The target is transaldolase from Alphaproteobacteria.

Target sequence: MTASSSKGANPLRGLASVQQSPWLDFIRRSFVEDGSLARLVQDDDIRGVTSNPAIFQKAMGEGTEYDAQIRDVLAHDNVSPGALYEKLAVRDIKTAAHVLAPVYEATHKKDGFVSLEVSPYLARDEKGTAHEAARLWADVTEPNLMIKIPATPESIPAIRETIAAGINVNVTLIFALSAYKAVVDAWLSGA

Starting binder sequence: SKDKKVDKKLKGSDDLDEVKRFLIKFLDIFKEIEKELKDEKDDDGYAFSLALAPDDSMTPIAIIS

Computed backbone of the complex, before any changes:
Amino acid sequence: MTASSSKGANPLRGLASVQQSPWLDFIRRSFVEDGSLARLVQDDDIRGVTSNPAIFQKAMGEGTEYDAQIRDVLAHDNVSPGALYEKLAVRDIKTAAHVLAPVYEATHKKDGFVSLEVSPYLARDEKGTAHEAARLWADVTEPNLMIKIPATPESIPAIRETIAAGINVNVTLIFALSAYKAVVDAWLSGA
Amino acid sequence: SKDKKVDKKLKGSDDLDEVKRFLIKFLDIFKEIEKELKDEKDDDGYAFSLALAPDDSMTPIAIIS
């Protein structure tokens, strides 16, 4: 929970903590490029964006908004579906990071992040996770990026290493107090 | 676990519907793996995320989904 001085007194607006940071769990090419995300940030106080493979699958499988980039990539490169996915996702993540950069700056780097998940194939692979986190961080190059890593036992040392390398991390799938404690310990020892 | 998936190269394809079908099929694998990770928890609690920066001036942000 983040701190805030604003308070809501109206029961119809819910009893939400004024110290919460609203993040959007949604992304797609048209949304980040046509001003829709910018309007949510400006008008509705959205302060972060998360993504996952299901969100990207829906976006990339519907409509034509990725067609131009797909054609361009396939005209110039010999890529696997996974490499193509990554190129498409990275562009959306970079664009969203630019839209959220004013929040990142106005909050003095305390909010305004967008997350990109490491491959789920790596969830049980400590070294692979750490390597991919560093690779994606270097590839995207946006300071308000977070690398999203699941809270598996194998990922805990990768989280520590990634934090120690100066990389923002969004640790997901925390279901148990023991996993929460391990993640916090990794963060404190890496920072 | 899912490393048997065909790693077909796509250069030169002009059938965008076919390319999108390969992307969807590839991402089905990711979704399946994430579902397996969630199913490892035999817990009626709520899942959440922590947003953590290496800069110790940032307070961690808990994200509930």

All structures and binding outcomes described here come from computation rather than experiment.

## Round 1: F26->P + K31->N

With F26->P + K31->N in the binder's helix, computed binding goes down. F26 lay against target P81, G82 and Y85, whereas proline meets Q57 and Y121 instead and may strain the helix. The shorter N31 loses lysine's hydrogen bond to target Q57. Either mutation could be responsible, and the starting design remains the reference.

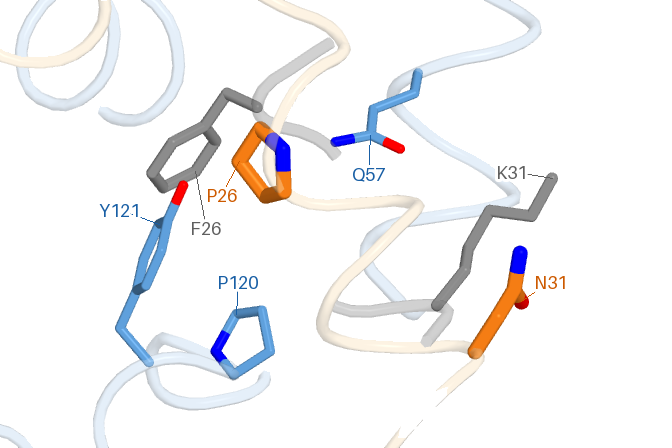
F26->P + K31->N near target Q57, P120 and Y121, with the old binder overlaid on the new pose, old side chains gray, new ones orange and target residues blue. Only one of the repeated predictions is pictured each time, with dashes for its possible hydrogen bonds; the text counts only contacts that most of the models share.

## Round 2: D3->Y + K20->S

Predicted binding is weaker with D3->Y + K20->S. Binder loop position 3 has no lasting contact either way. In the helix, K20 formed a salt bridge with target D67 and a hydrogen bond to the G63 backbone. Short, uncharged serine makes neither, which may explain why the binder settles differently. The pair is dropped.

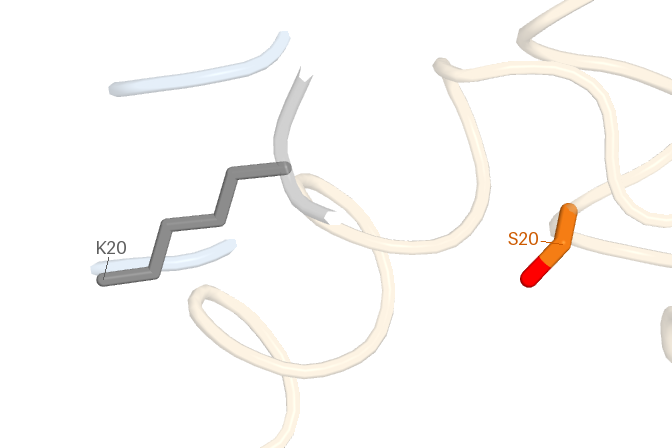
K20->S with the old binder overlaid on the new pose, and no target residue near enough to draw.

## Round 3: P60->I

The predicted effect of P60->I, in the binder's second strand, is positive. Proline rested on target W187. Isoleucine lies against target V18 and Q20 and forms backbone hydrogen bonds with Q19 and S21. Unlike proline, it has a backbone NH to donate, which probably helps the strands pair. This design becomes the reference.

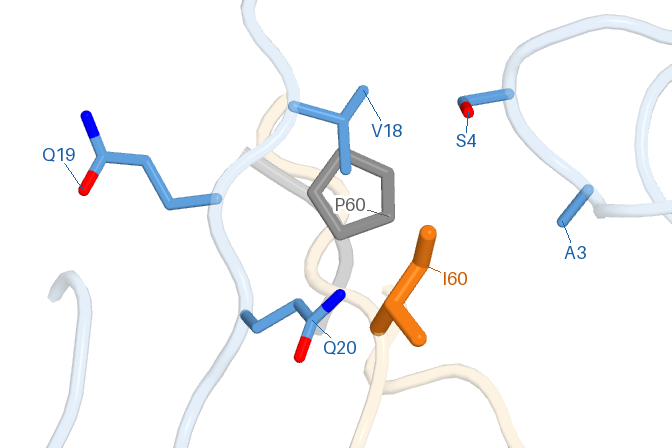
P60->I near target V18, Q19 and Q20, with the old binder overlaid on the new pose.

## Round 4: D3->Y + I29->H

D3->Y + I29->H leaves computed binding about level. Y3 only grazes target Y121, while helix position 29 trades a nonpolar contact with that tyrosine for a hydrogen bond, apparently an even exchange. Neither mutation is kept.

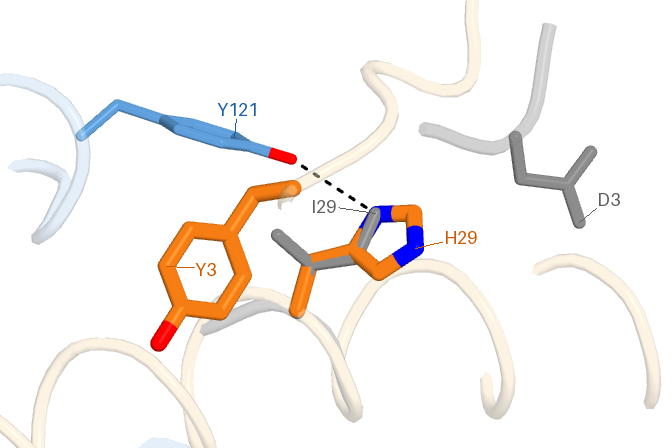
I29->H + D3->Y beside target Y121.

## Round 5: F48->L + A51->I

Computed binding goes down with F48->L + A51->I. Just before the binder's first strand, L48 keeps the backbone hydrogen bond to target I174 but loses the ring's packing against I174 and Y180. Within the strand, I51 adds target W23 and F113 to alanine's contact with M146. The lost packing may outweigh that gain, or the extra bulk may itself fit poorly. The reference stands.

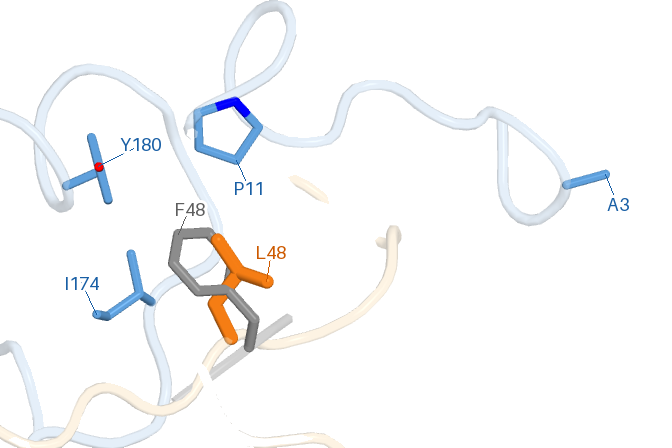
F48->L with target A3, P11, I174 and Y180.

## Round 6: I29->V

Predicted binding is essentially unchanged by I29->V. The smaller valine still touches target Y121, suggesting that this helix position tolerates some variety. The reference retains isoleucine.

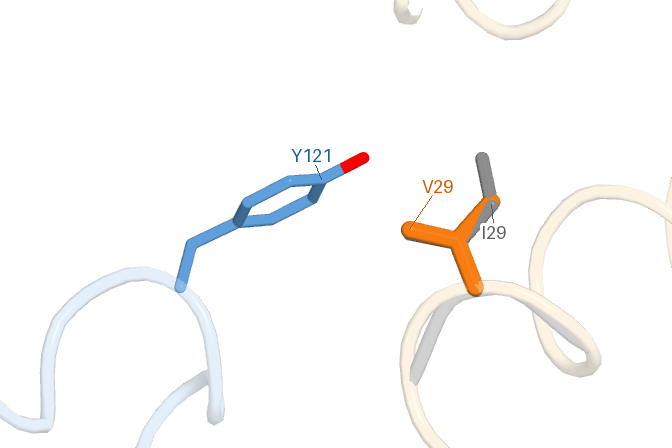
I29->V beside target Y121.

## Round 7: L37->E + A47->E + L50->F + A51->T

Together, L37->E + A47->E + L50->F + A51->T have a negative predicted effect. E37 exchanges nonpolar contacts with target A123 and L173 for a salt bridge to R124, and E47 meets T172 in place of F175. T51 still touches target M146. F50 reaches target V183 but loses leucine's packing against I174 and Y180 and its backbone hydrogen bonds to N170 and V171. Disturbed strand pairing is a plausible cause, though no mutation is isolated. All are discarded.

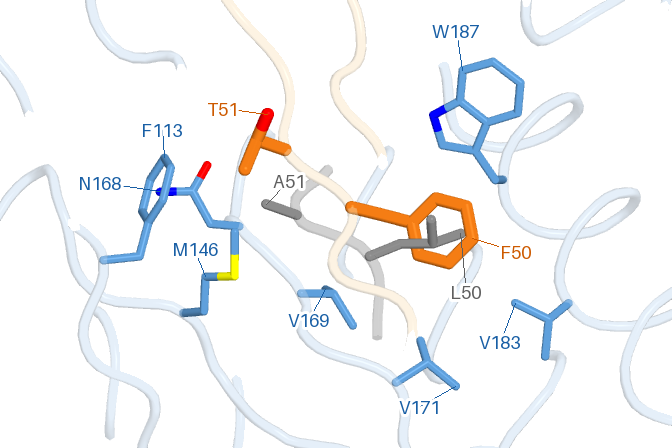
L50->F + A51->T near target M146, V169, V171 and V183, with the old binder overlaid on the new pose.

## Round 8: F48->Y

F48->Y makes predicted binding weaker. Tyrosine keeps the contacts with target I174 and gains L12, but no longer lies against Y180. Its hydroxyl may suit this largely nonpolar site poorly. Leucine also lost Y180, suggesting that phenylalanine's fit there matters. F48 stays.

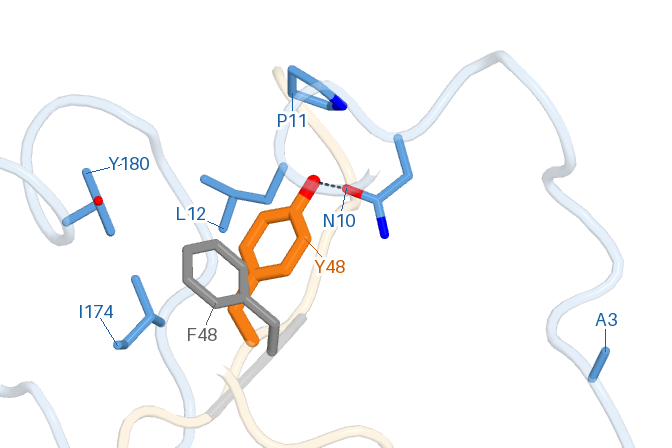
F48->Y with target L12, I174 and Y180.

## Round 9: V19->L

With V19->L in the binder's helix, computed binding goes down. Both side chains touch target L74, so the local contacts do not explain the result. Elsewhere, binder G12 loses its backbone hydrogen bond to L74, perhaps because the longer leucine nudges its neighbors. Valine is retained.

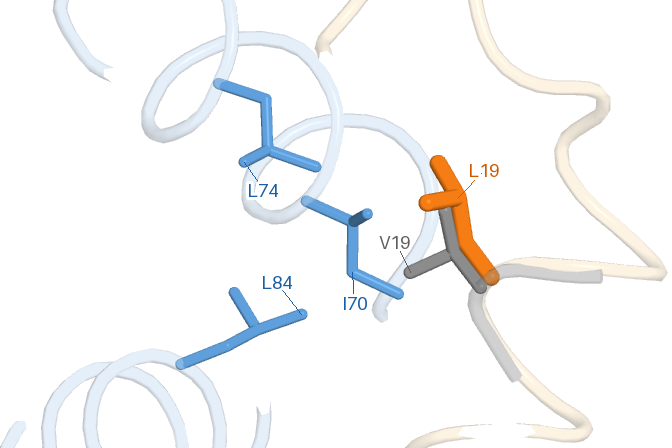
V19->L among target I70, L74 and L84.

## Round 10: D3->Y + S49->Q

Predicted binding is stronger with D3->Y + S49->Q. In the first strand, serine hydrogen-bonded to target T172; the longer glutamine bonds to N170 while still resting against T172. Y3 only brushes target Y121, although binder K4 gains a backbone hydrogen bond to it. Since Y3 brought no evident gain in round 4, Q49 is the likelier contributor, but it is not tested alone. Both enter the reference.

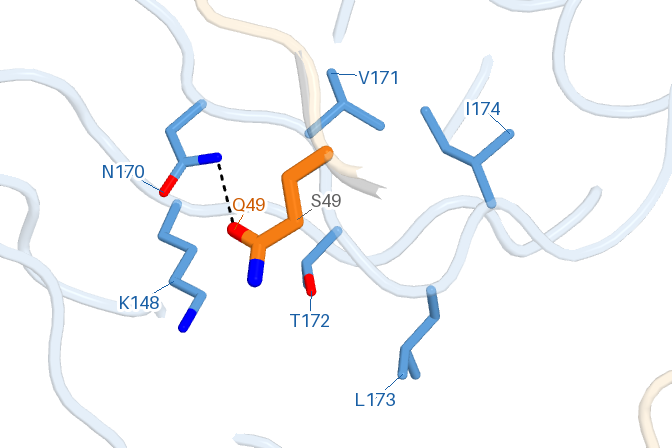
S49->Q with target N170, V171 and T172.

## Round 11: I60->M

The predicted effect of I60->M is neutral. Methionine loses isoleucine's side-chain contacts with target L15, V18 and Q20 but preserves the backbone hydrogen bonds to Q19 and S21. This supports the inference that backbone pairing drove the gain in round 3. The reference keeps I60.

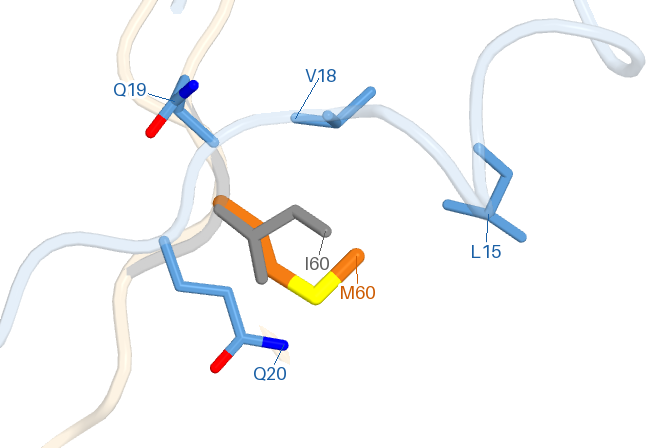
I60->M with target L15, V18, Q19 and Q20.

## Round 12: L16->S + A51->S

Computed binding goes down sharply with L16->S + A51->S. In the reference, helix residue L16 lies against target D67 and I70, and strand residue A51 against W23 and M146. The variant cannot be placed reliably, so its contacts are unknown. Putting polar serines at these separate packing sites may undermine both. The pair is set aside.

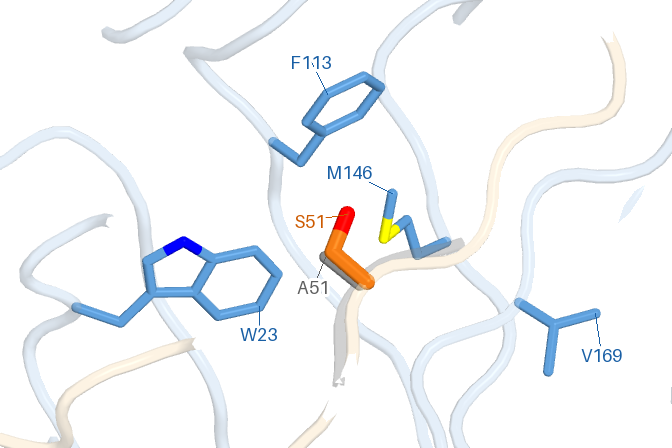
A51->S with target W23, F113, M146 and V169.

## Round 13: L10->F + L16->F + F30->L + K41->Q

For L10->F + L16->F + F30->L + K41->Q, the predicted effect is positive. In the binder's opening loop, F10 keeps target V79 and P81 as partners but loses L74. In the helix, the larger F16 adds target R71 to D67 and I70, while the smaller L30 gives up Y85 and S119 but retains P53, P120 and Y121. Just past the helix, Q41 keeps lysine's hydrogen bond to the target A151 backbone and adds one to the L173 backbone. The gain cannot be assigned to any one mutation, and the whole set joins the reference.

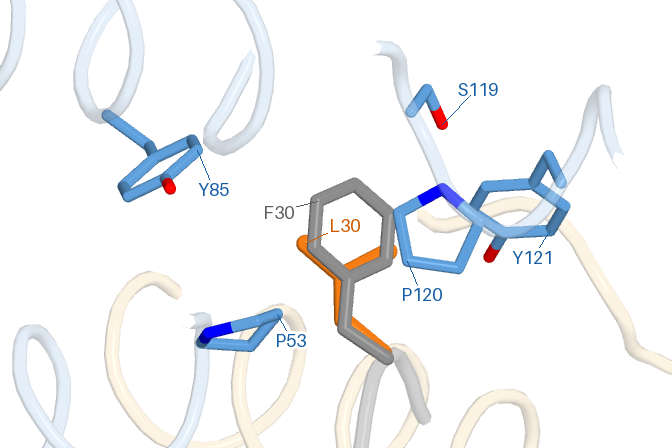
F30->L with target P53, Y85, S119, P120 and Y121.

## Round 14: K5->F + K11->L + K20->E + E34->H

Predicted binding is much weaker with K5->F + K11->L + K20->E + E34->H. The binder moves: F5 leaves target Y121 for K110 and D111, L11 meets L188, and H34 loses glutamate's contact with P53. E20 pairs with target K181 instead of D67 and G63. Repulsion from D67 could contribute, consistent with the loss of K20 in round 2, but the other mutations cloud the cause. None is carried forward.

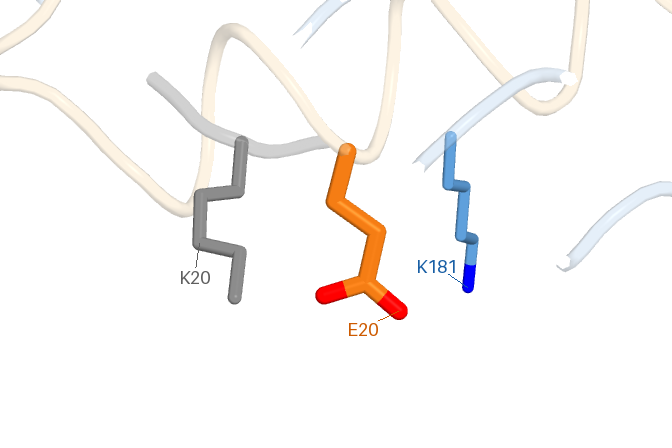
K20->E near target K181, with the old binder overlaid on the new pose.

## Round 15: D28->N + Q41->T

D28->N + Q41->T sends computed binding down. In the helix, N28 preserves the hydrogen bond to target Q57, though without aspartate's charge. T41 still touches target F175 but loses the hydrogen bonds to the A151 and L173 backbones, probably because it is too short. That looks like the likelier cause, and the reference is unchanged.

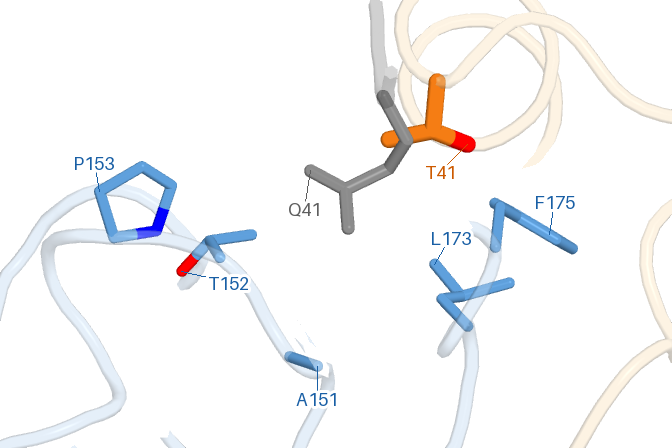
Q41->T with target A151, L173 and F175.

## What the predictions favor

The best design is the reference from round 13, carrying D3->Y + L10->F + L16->F + F30->L + K41->Q + S49->Q + P60->I. Its interface is modelled with confidence, and its predicted binding is far stronger than the starting design's.

Final binder sequence: SKYKKVDKKFKGSDDFDEVKRFLIKFLDILKEIEKELKDEQDDDGYAFQLALAPDDSMTIIAIIS

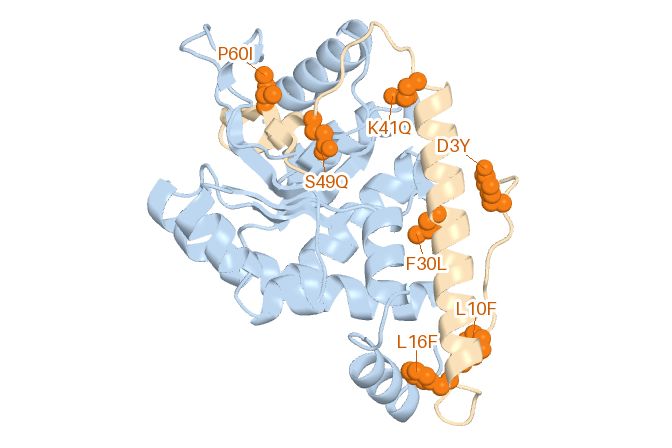
The final complex, with the target pale blue, the binder pale orange and side chains that differ from the start as orange spheres.

Along the binder's helix, the predictions favor a large nonpolar residue at 16 against target I70, valine at 19 against L74, and lysine at 20 facing D67. Nonpolar residues at 23, 26, 27 and 30 cover the target surface around P53, Y85 and Y121, while position 29 is permissive.

Beyond the helix, they favor backbone pairing: binder 48, 50 and 52 with target I174, V171 and V169, and binder 60, 62 and 64 with the stretch from Q19 to D25. Phenylalanine at 48 and leucine at 50 suit target I174 and Y180, and alanine at 51 suits M146. Glutamines at 41 and 49 offer the reach for hydrogen bonds, and either isoleucine or methionine serves at 60.

Single mutations argue against proline at 60, tyrosine at 48 and leucine at 19. Combined mutations caution, less firmly, against removing the positive charge at 20, placing proline at 26, using serine at 16 or 51, shortening 41 and enlarging 50.